The target is inosine-5'-monophosphate dehydrogenase from Eubacteriales.

Target sequence: MKIRDIMHYEVVMLNPEDTVKKALDLMNEKKINGAPVVDKYRKLQGIVVKADIYRFLIEEGHYDTYPISNIMTKSVVTADIDEDIVDAAQKIIENNIEAIPILEDKKVVGLLSMENIIEHFIELNKRR

Starting minibinder: PLSEAELRRQKREILALIVEELRNGRPSDNYLTFRASPGDDVYYFVDSRGRVYELPREFLRFYF

Structure prediction before any mutation:
């Protein structure tokens, strides 16, 4: 089973120049804990999660007007949209991460999370 | 109530069991048994040791 078969294509994406305030506001509005950061061609630049934002804002001299490029994680584990979901889930487990950006032709097209995989398993078991 | 960290750990344990089942096929006593509460508010998963994992449906809407 391939990632393309279960992935949600409705992914919130950020740009490196977006402010910390914009990122946090958007995550709160959409009820998400993180988002990929992409350039204007949707090439991956990093990933930002709420925990990183809060850790950044606690420190004196850090403001929510700073660009998210200052706090984003740049070394990001990814998967291709045609990879098997078992291999993708193993990446999530092995790297102790919550989600991975999904690439098609070097562009971010989605995000695969633990929740997405668990939800798929639930759907399969409802048909049993 | 579970903390965010404990909930994340629980999701990881469920995912690991799902990966094992998807890779190796469904063993009769090592698979996740799934059921939902009335109203579909909570999902229950039971592993081969009889350990029960309780996952409120609302937590499937949170992703990174």

All structures and effects on binding described here are computed predictions rather than measurements.

## Round 1: Q10R and A16R

With Q10R and A16R, both in its first helix, the binder outperforms the starting design in silico. A16 only grazes the target's I93, whereas the longer arginine packs against it, and the binder's R23 picks up target Q90. Position 10 has no steady partner either way, so A16R is the likelier contributor, though the pair cannot be separated. Both changes go into the current lead.

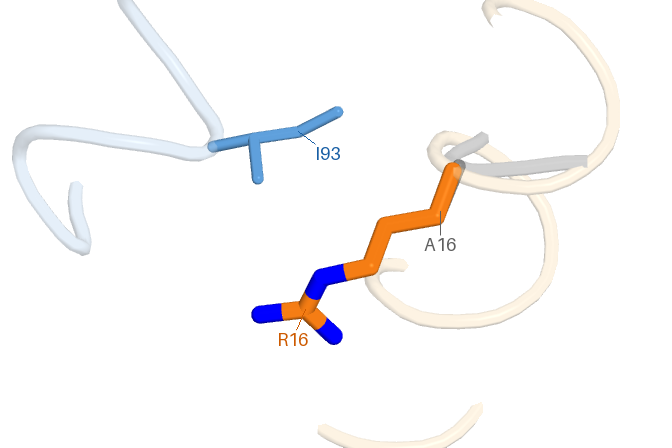
A16R beside target I93, with the old side chain in gray, the new one in orange and target residues in blue. Dashes in these pictures mark polar contacts in a single prediction; the text follows the consensus of the predictions, so the two can differ.

## Round 2: I18V and F59D

Combining I18V in the helix with F59D in the C-terminal loop gives a design that outperforms the current lead in silico. The smaller valine keeps target F121 but gives up I118, and the aspartate loses the phenylalanine's glancing contact with target E115. Other contacts are only lost, so the interface does not explain the gain. Both changes carry forward.

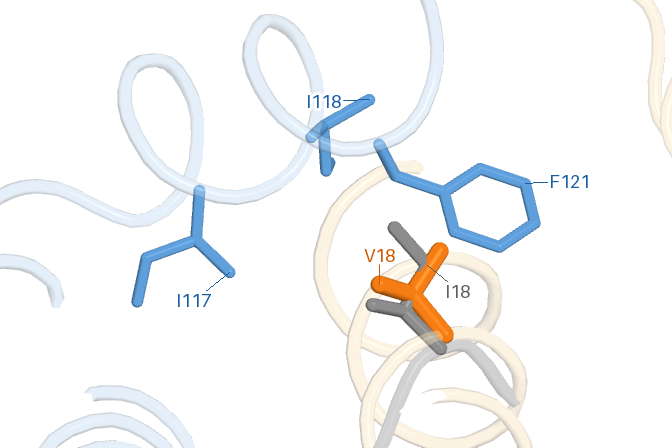
I18V with target I117, I118 and F121.

## Round 3: E21H and L22W

The helix changes E21H and L22W leave the design about level with the current lead in silico. Histidine rests on target F121 as the glutamate does. Tryptophan keeps the leucine's partners, target V86 and F121, and reaches I117 and H120 too. There seems to be room for a large ring, but the pair brings no net benefit and is not kept.

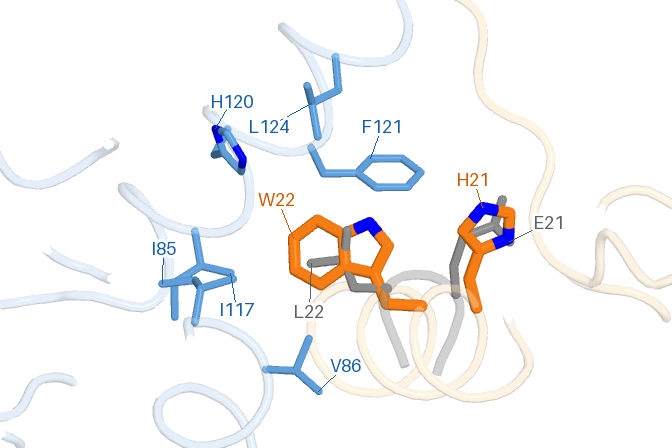
L22W and E21H among target V86, I117, H120 and F121.

## Round 4: K11N and F34L

K11N in the helix comes with F34L in the first strand, and the design underperforms the current lead by a wide margin in silico. Asparagine still touches target M114 but loses the lysine's salt bridge to E115. The F34 ring spans target F121, I122, N125 and K126, of which leucine reaches only I122. Either loss could be costly, and a new salt bridge from binder R57 to target E119 does not compensate.

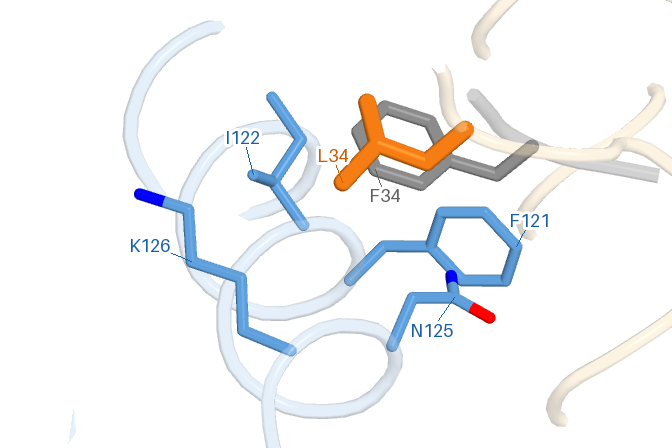
F34L facing target F121, I122, N125 and K126.

## Round 5: L15M and D40Q

The variant with L15M in the helix and D40Q in a loop greatly underperforms the current lead in silico. Methionine meets the same hydrophobic target residues as leucine: I92, I93, M114 and I117. Neutral glutamine, however, loses the aspartate's salt bridge to target K126. That is the visible damage, although the more flexible methionine may carry its own cost.

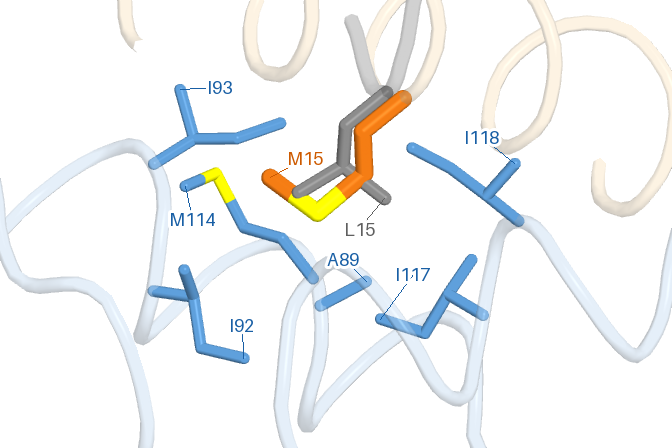
L15M among target I92, I93, M114 and I117.

## Round 6: F64E

On its own, F64E at the binder's C-terminus underperforms the current lead in silico. The phenylalanine lies against target G34, I47, V49, A99 and L111. Glutamate leaves this patch, settling against target N33 and making a backbone hydrogen bond with K31. A charged side chain is probably a poor substitute for a ring on so nonpolar a surface, and F64 stays.

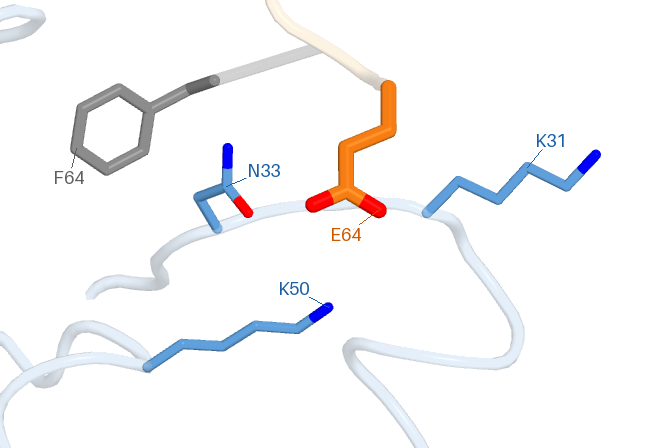
F64E near target K31, N33 and K50, with the old binder laid onto the new pose.

## Round 7: K11S and F45H

Together, K11S in the helix and F45H in the second strand underperform the current lead severely in silico. The variant cannot be placed reliably on the target, so only the old contacts can be read. K11 supplies the salt bridge to target E115, and F45 covers target F121 and I122. Removing the charge and making the ring more polar plausibly undermines both sites.

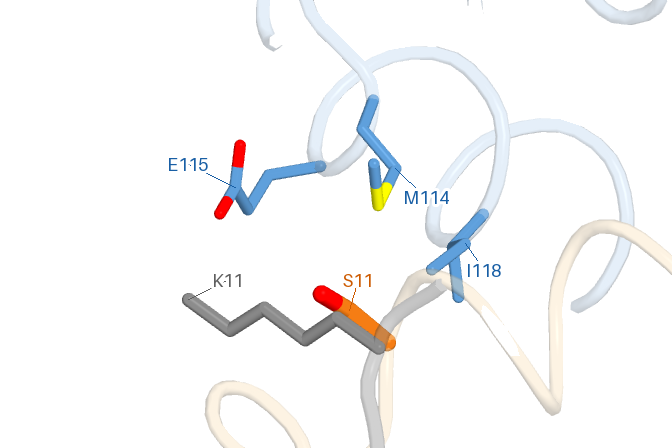
K11S with target M114, E115 and I118.

## Round 8: F62S

A single change in the C-terminal loop, F62S, outperforms the current lead in silico. The phenylalanine leans on target H8, while serine instead hydrogen bonds to target S113. The neighbors adjust: binder Y63 gains target N33, and binder F64 lets go of target I47 and V49. A small polar residue may let the tail seat more comfortably. F62S joins the current lead.

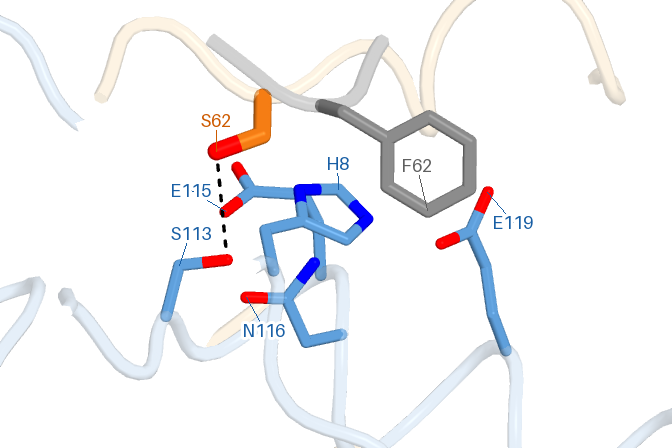
F62S near target H8, S113 and E115.

## Round 9: R8L and D40E

With R8L in the helix and D40E in a loop, the design underperforms the current lead in silico. Leucine still touches target E98 but cannot replace the arginine's salt bridge to it. The glutamate at position 40 preserves both the packing and the salt bridge with target K126, so suspicion falls mainly on the lost positive charge.

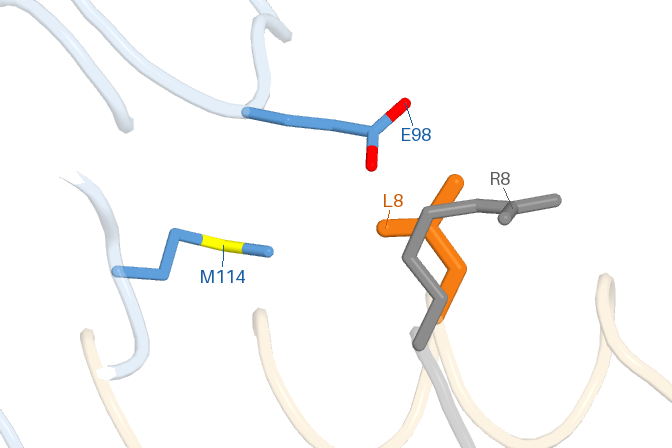
R8L beside target E98 and M114.

## Round 10: L60F

L60F, in the C-terminal loop, underperforms the current lead heavily in silico. The ring has the same target partners as leucine, E115, I118 and E119, so the differences lie elsewhere. Binder L22 and F34 lose target F121, which binder L32 now touches, and the salt bridge from binder D40 to target K126 breaks. The extra bulk seems to shift how the rest of the binder sits.

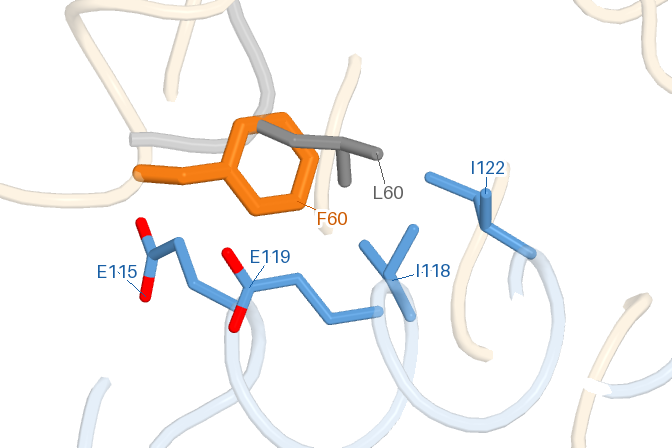
L60F against target E115, I118, E119 and I122.

## Round 11: Y43K and R61M

Pairing Y43K in the second strand with R61M in the C-terminal loop yields a design that greatly underperforms the current lead in silico. No dependable arrangement of the complex emerges. In the current lead, Y43 covers target I122, while R61 only brushes target E115. Trading an aromatic ring for a charge beside the isoleucine is the more plausible culprit.

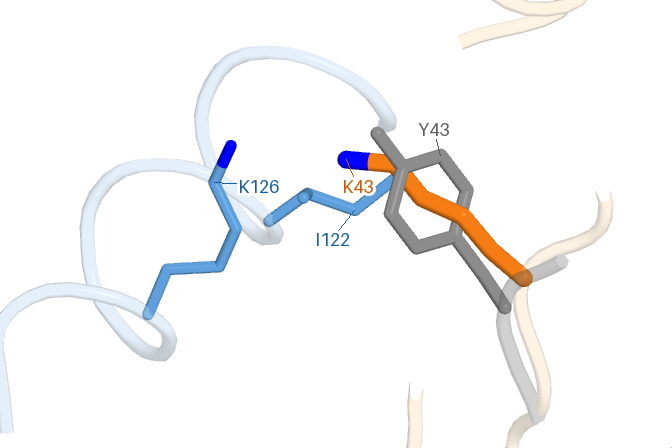
Y43K near target I122 and K126, with the variant laid onto the earlier design's pose.

## Round 12: R23M

R23M, near the end of the helix, roughly matches the current lead in silico. Methionine keeps the packing against target V86 but loses the hydrogen bond to Q90, while binder E21 and R26 gain contacts with target R128. The hydrogen bond is either dispensable or offset by those gains. The current lead retains R23.

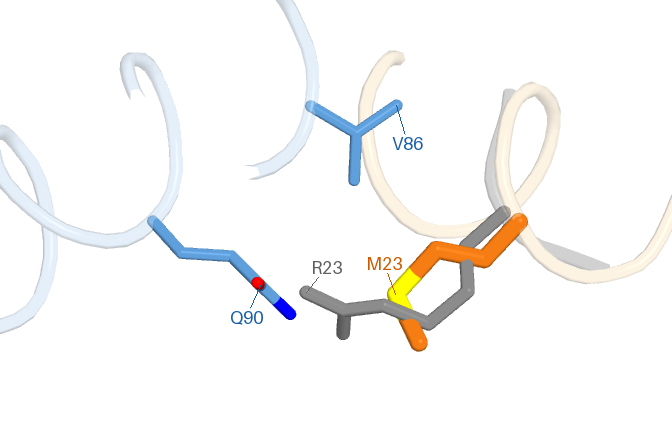
R23M alongside target V86 and Q90.

## Round 13: R12Y and F34I

The design carrying R12Y in the helix and F34I in the first strand underperforms the current lead in silico. Tyrosine keeps the hydrogen bond to the backbone of target I97 and adds packing against I92, I93 and N96, but loses the arginine's hydrogen bond to N96. Isoleucine falls short of target K126, and binder F45 slips off target F121. As in round 4, an aliphatic residue at 34 covers less than the ring, though neither round isolates that effect.

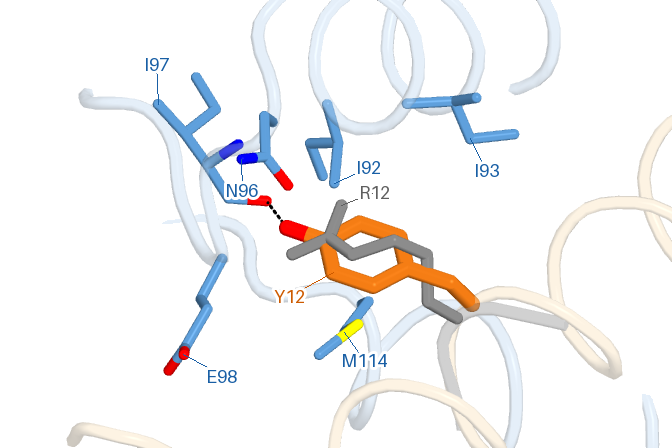
R12Y among target I92, I93, N96, I97 and M114.

## Round 14: L15M and S62N

L15M returns in the helix, now with S62N in the C-terminal loop, and the pair underperforms the current lead in silico. Methionine adds target A89 and I118 to the leucine's contacts, and asparagine keeps the hydrogen bond to target S113. Nothing in these contacts explains the decline. Both designs with M15 fall behind, which suggests, without proving it, that leucine's shape fits better.

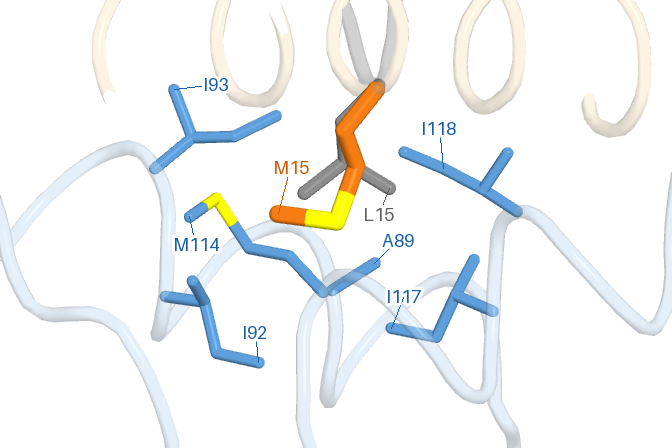
L15M surrounded by target A89, I92, I93, M114, I117 and I118.

## Round 15: V19I and Y43E

In silico, V19I in the helix plus Y43E in the second strand underperforms the current lead by a large margin. Isoleucine keeps target A89 but loses I93. Glutamate still touches target I122, putting a charge where the ring was, much as round 11 does. Binder L15, F34 and D40 also lose their links to target I92, F121 and K126, respectively. Either change could be behind this wider disturbance.

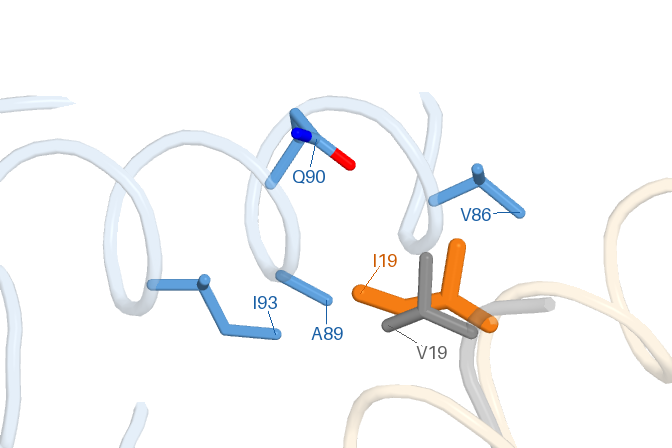
V19I with target V86, A89, Q90 and I93.

## Round 16: R8Q and L60R

R8Q in the helix and L60R in the C-terminal loop together underperform the current lead badly in silico. Glutamine, like leucine earlier, touches target E98 without a salt bridge. The arginine at 60 abandons target E115, I118 and E119 for K31, and binder S62 and Y63 lose their hydrogen bonds to target S113 and N33. The tail appears to rely on L60 for its position.

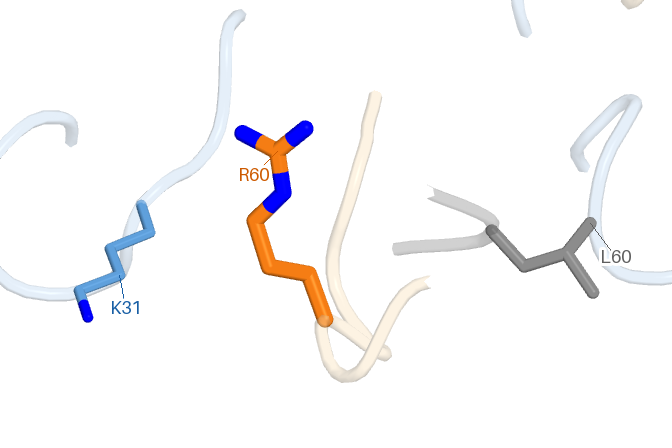
L60R next to target K31, with the old binder laid onto the new pose.

## Round 17: E21I and R61D

With E21I in the helix and R61D in the C-terminal loop, the binder underperforms the current lead in silico. Position 21 still rests on target F121. The aspartate loses the arginine's faint contact with target E115, binder L60 loses target E119, and binder S62 no longer hydrogen bonds to target S113. Repulsion between the new negative charge and those target glutamates may be nudging the loop away.

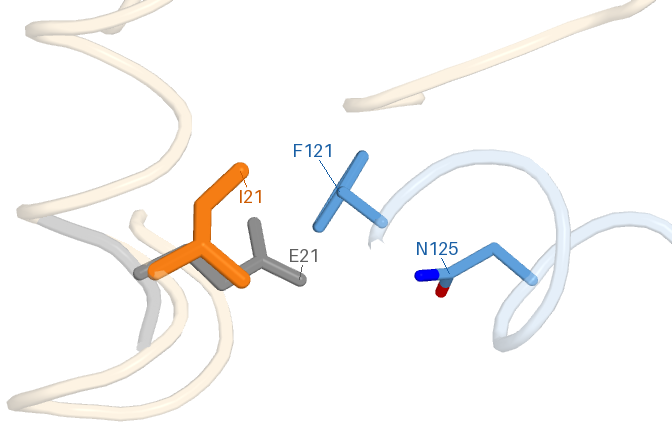
E21I beside target F121 and N125.

## Round 18: L60E

The lone loop change L60E underperforms the current lead drastically in silico. Glutamate leaves the leucine's site at target E115, I118 and E119, moving to K31 and I32 and forming a salt bridge with K50. Binder L22 loses target V86, and binder F34 loses target F121 and N125. Charge repulsion may contribute, but the phenylalanine and arginine variants also fare poorly, so the site probably favors leucine's particular size and nonpolar character.

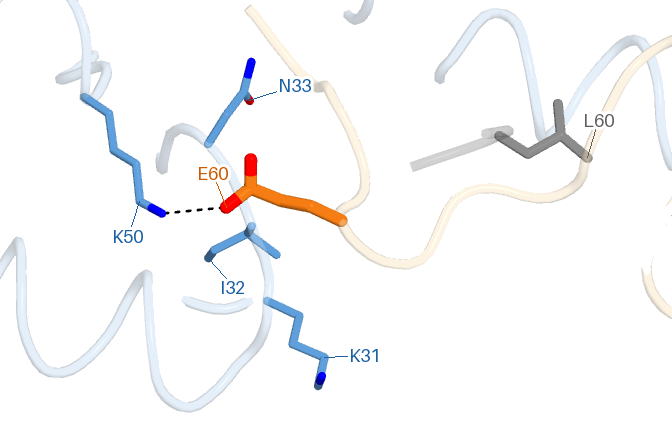
L60E near target K31, I32 and K50, with the old binder laid onto the new pose.

## The final design

The best design is the lead from round 8, carrying Q10R, A16R, I18V, F59D and F62S. It far outperforms the starting design in silico, and its interface is predicted with confidence.

Final sequence: PLSEAELRRRKREILRLVVEELRNGRPSDNYLTFRASPGDDVYYFVDSRGRVYELPREDLRSYF

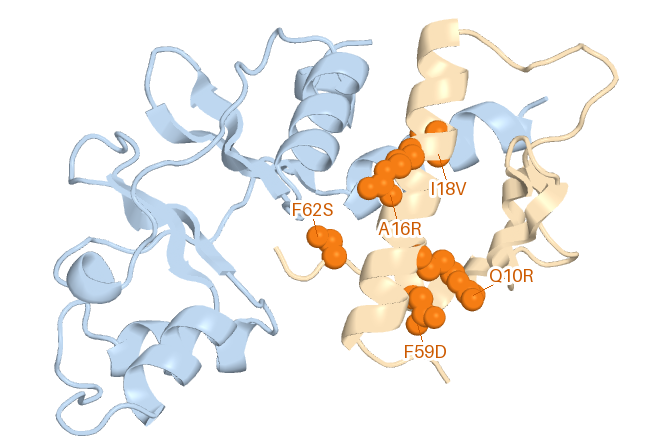
The whole final complex, with the target in pale blue, the binder in pale orange and the side chains that differ from the start as orange spheres.

## What this target wants from a binder

The predictions favor nonpolar coverage of two target helices. Binder L15 sits among target I92, I93, M114 and I117, with binder I14, V18, V19 and L22 extending that face. Aromatic rings at binder positions 34, 43 and 45 cover the region around target I122. Around this core, the favored designs keep salt bridges from binder R8, K11 and D40 to target E98, E115 and K126, respectively, and hydrogen bonds from binder R12 to target N96 and I97. Most of this evidence comes from paired changes, so individual contributions remain uncertain.

The cleanest evidence concerns the binder's tail, where the predictions favor leucine at 60 against target I118, a small hydrogen-bonding serine at 62 beside target S113, and a nonpolar ring at 64 against target A99 and L111. They disfavor extra bulk or charge at 60, an acid at 64, and probably a charge at 43 or the loss of those salt bridges. Binder positions 21 to 23 look more tolerant, but added contacts alone do not reliably improve predicted binding.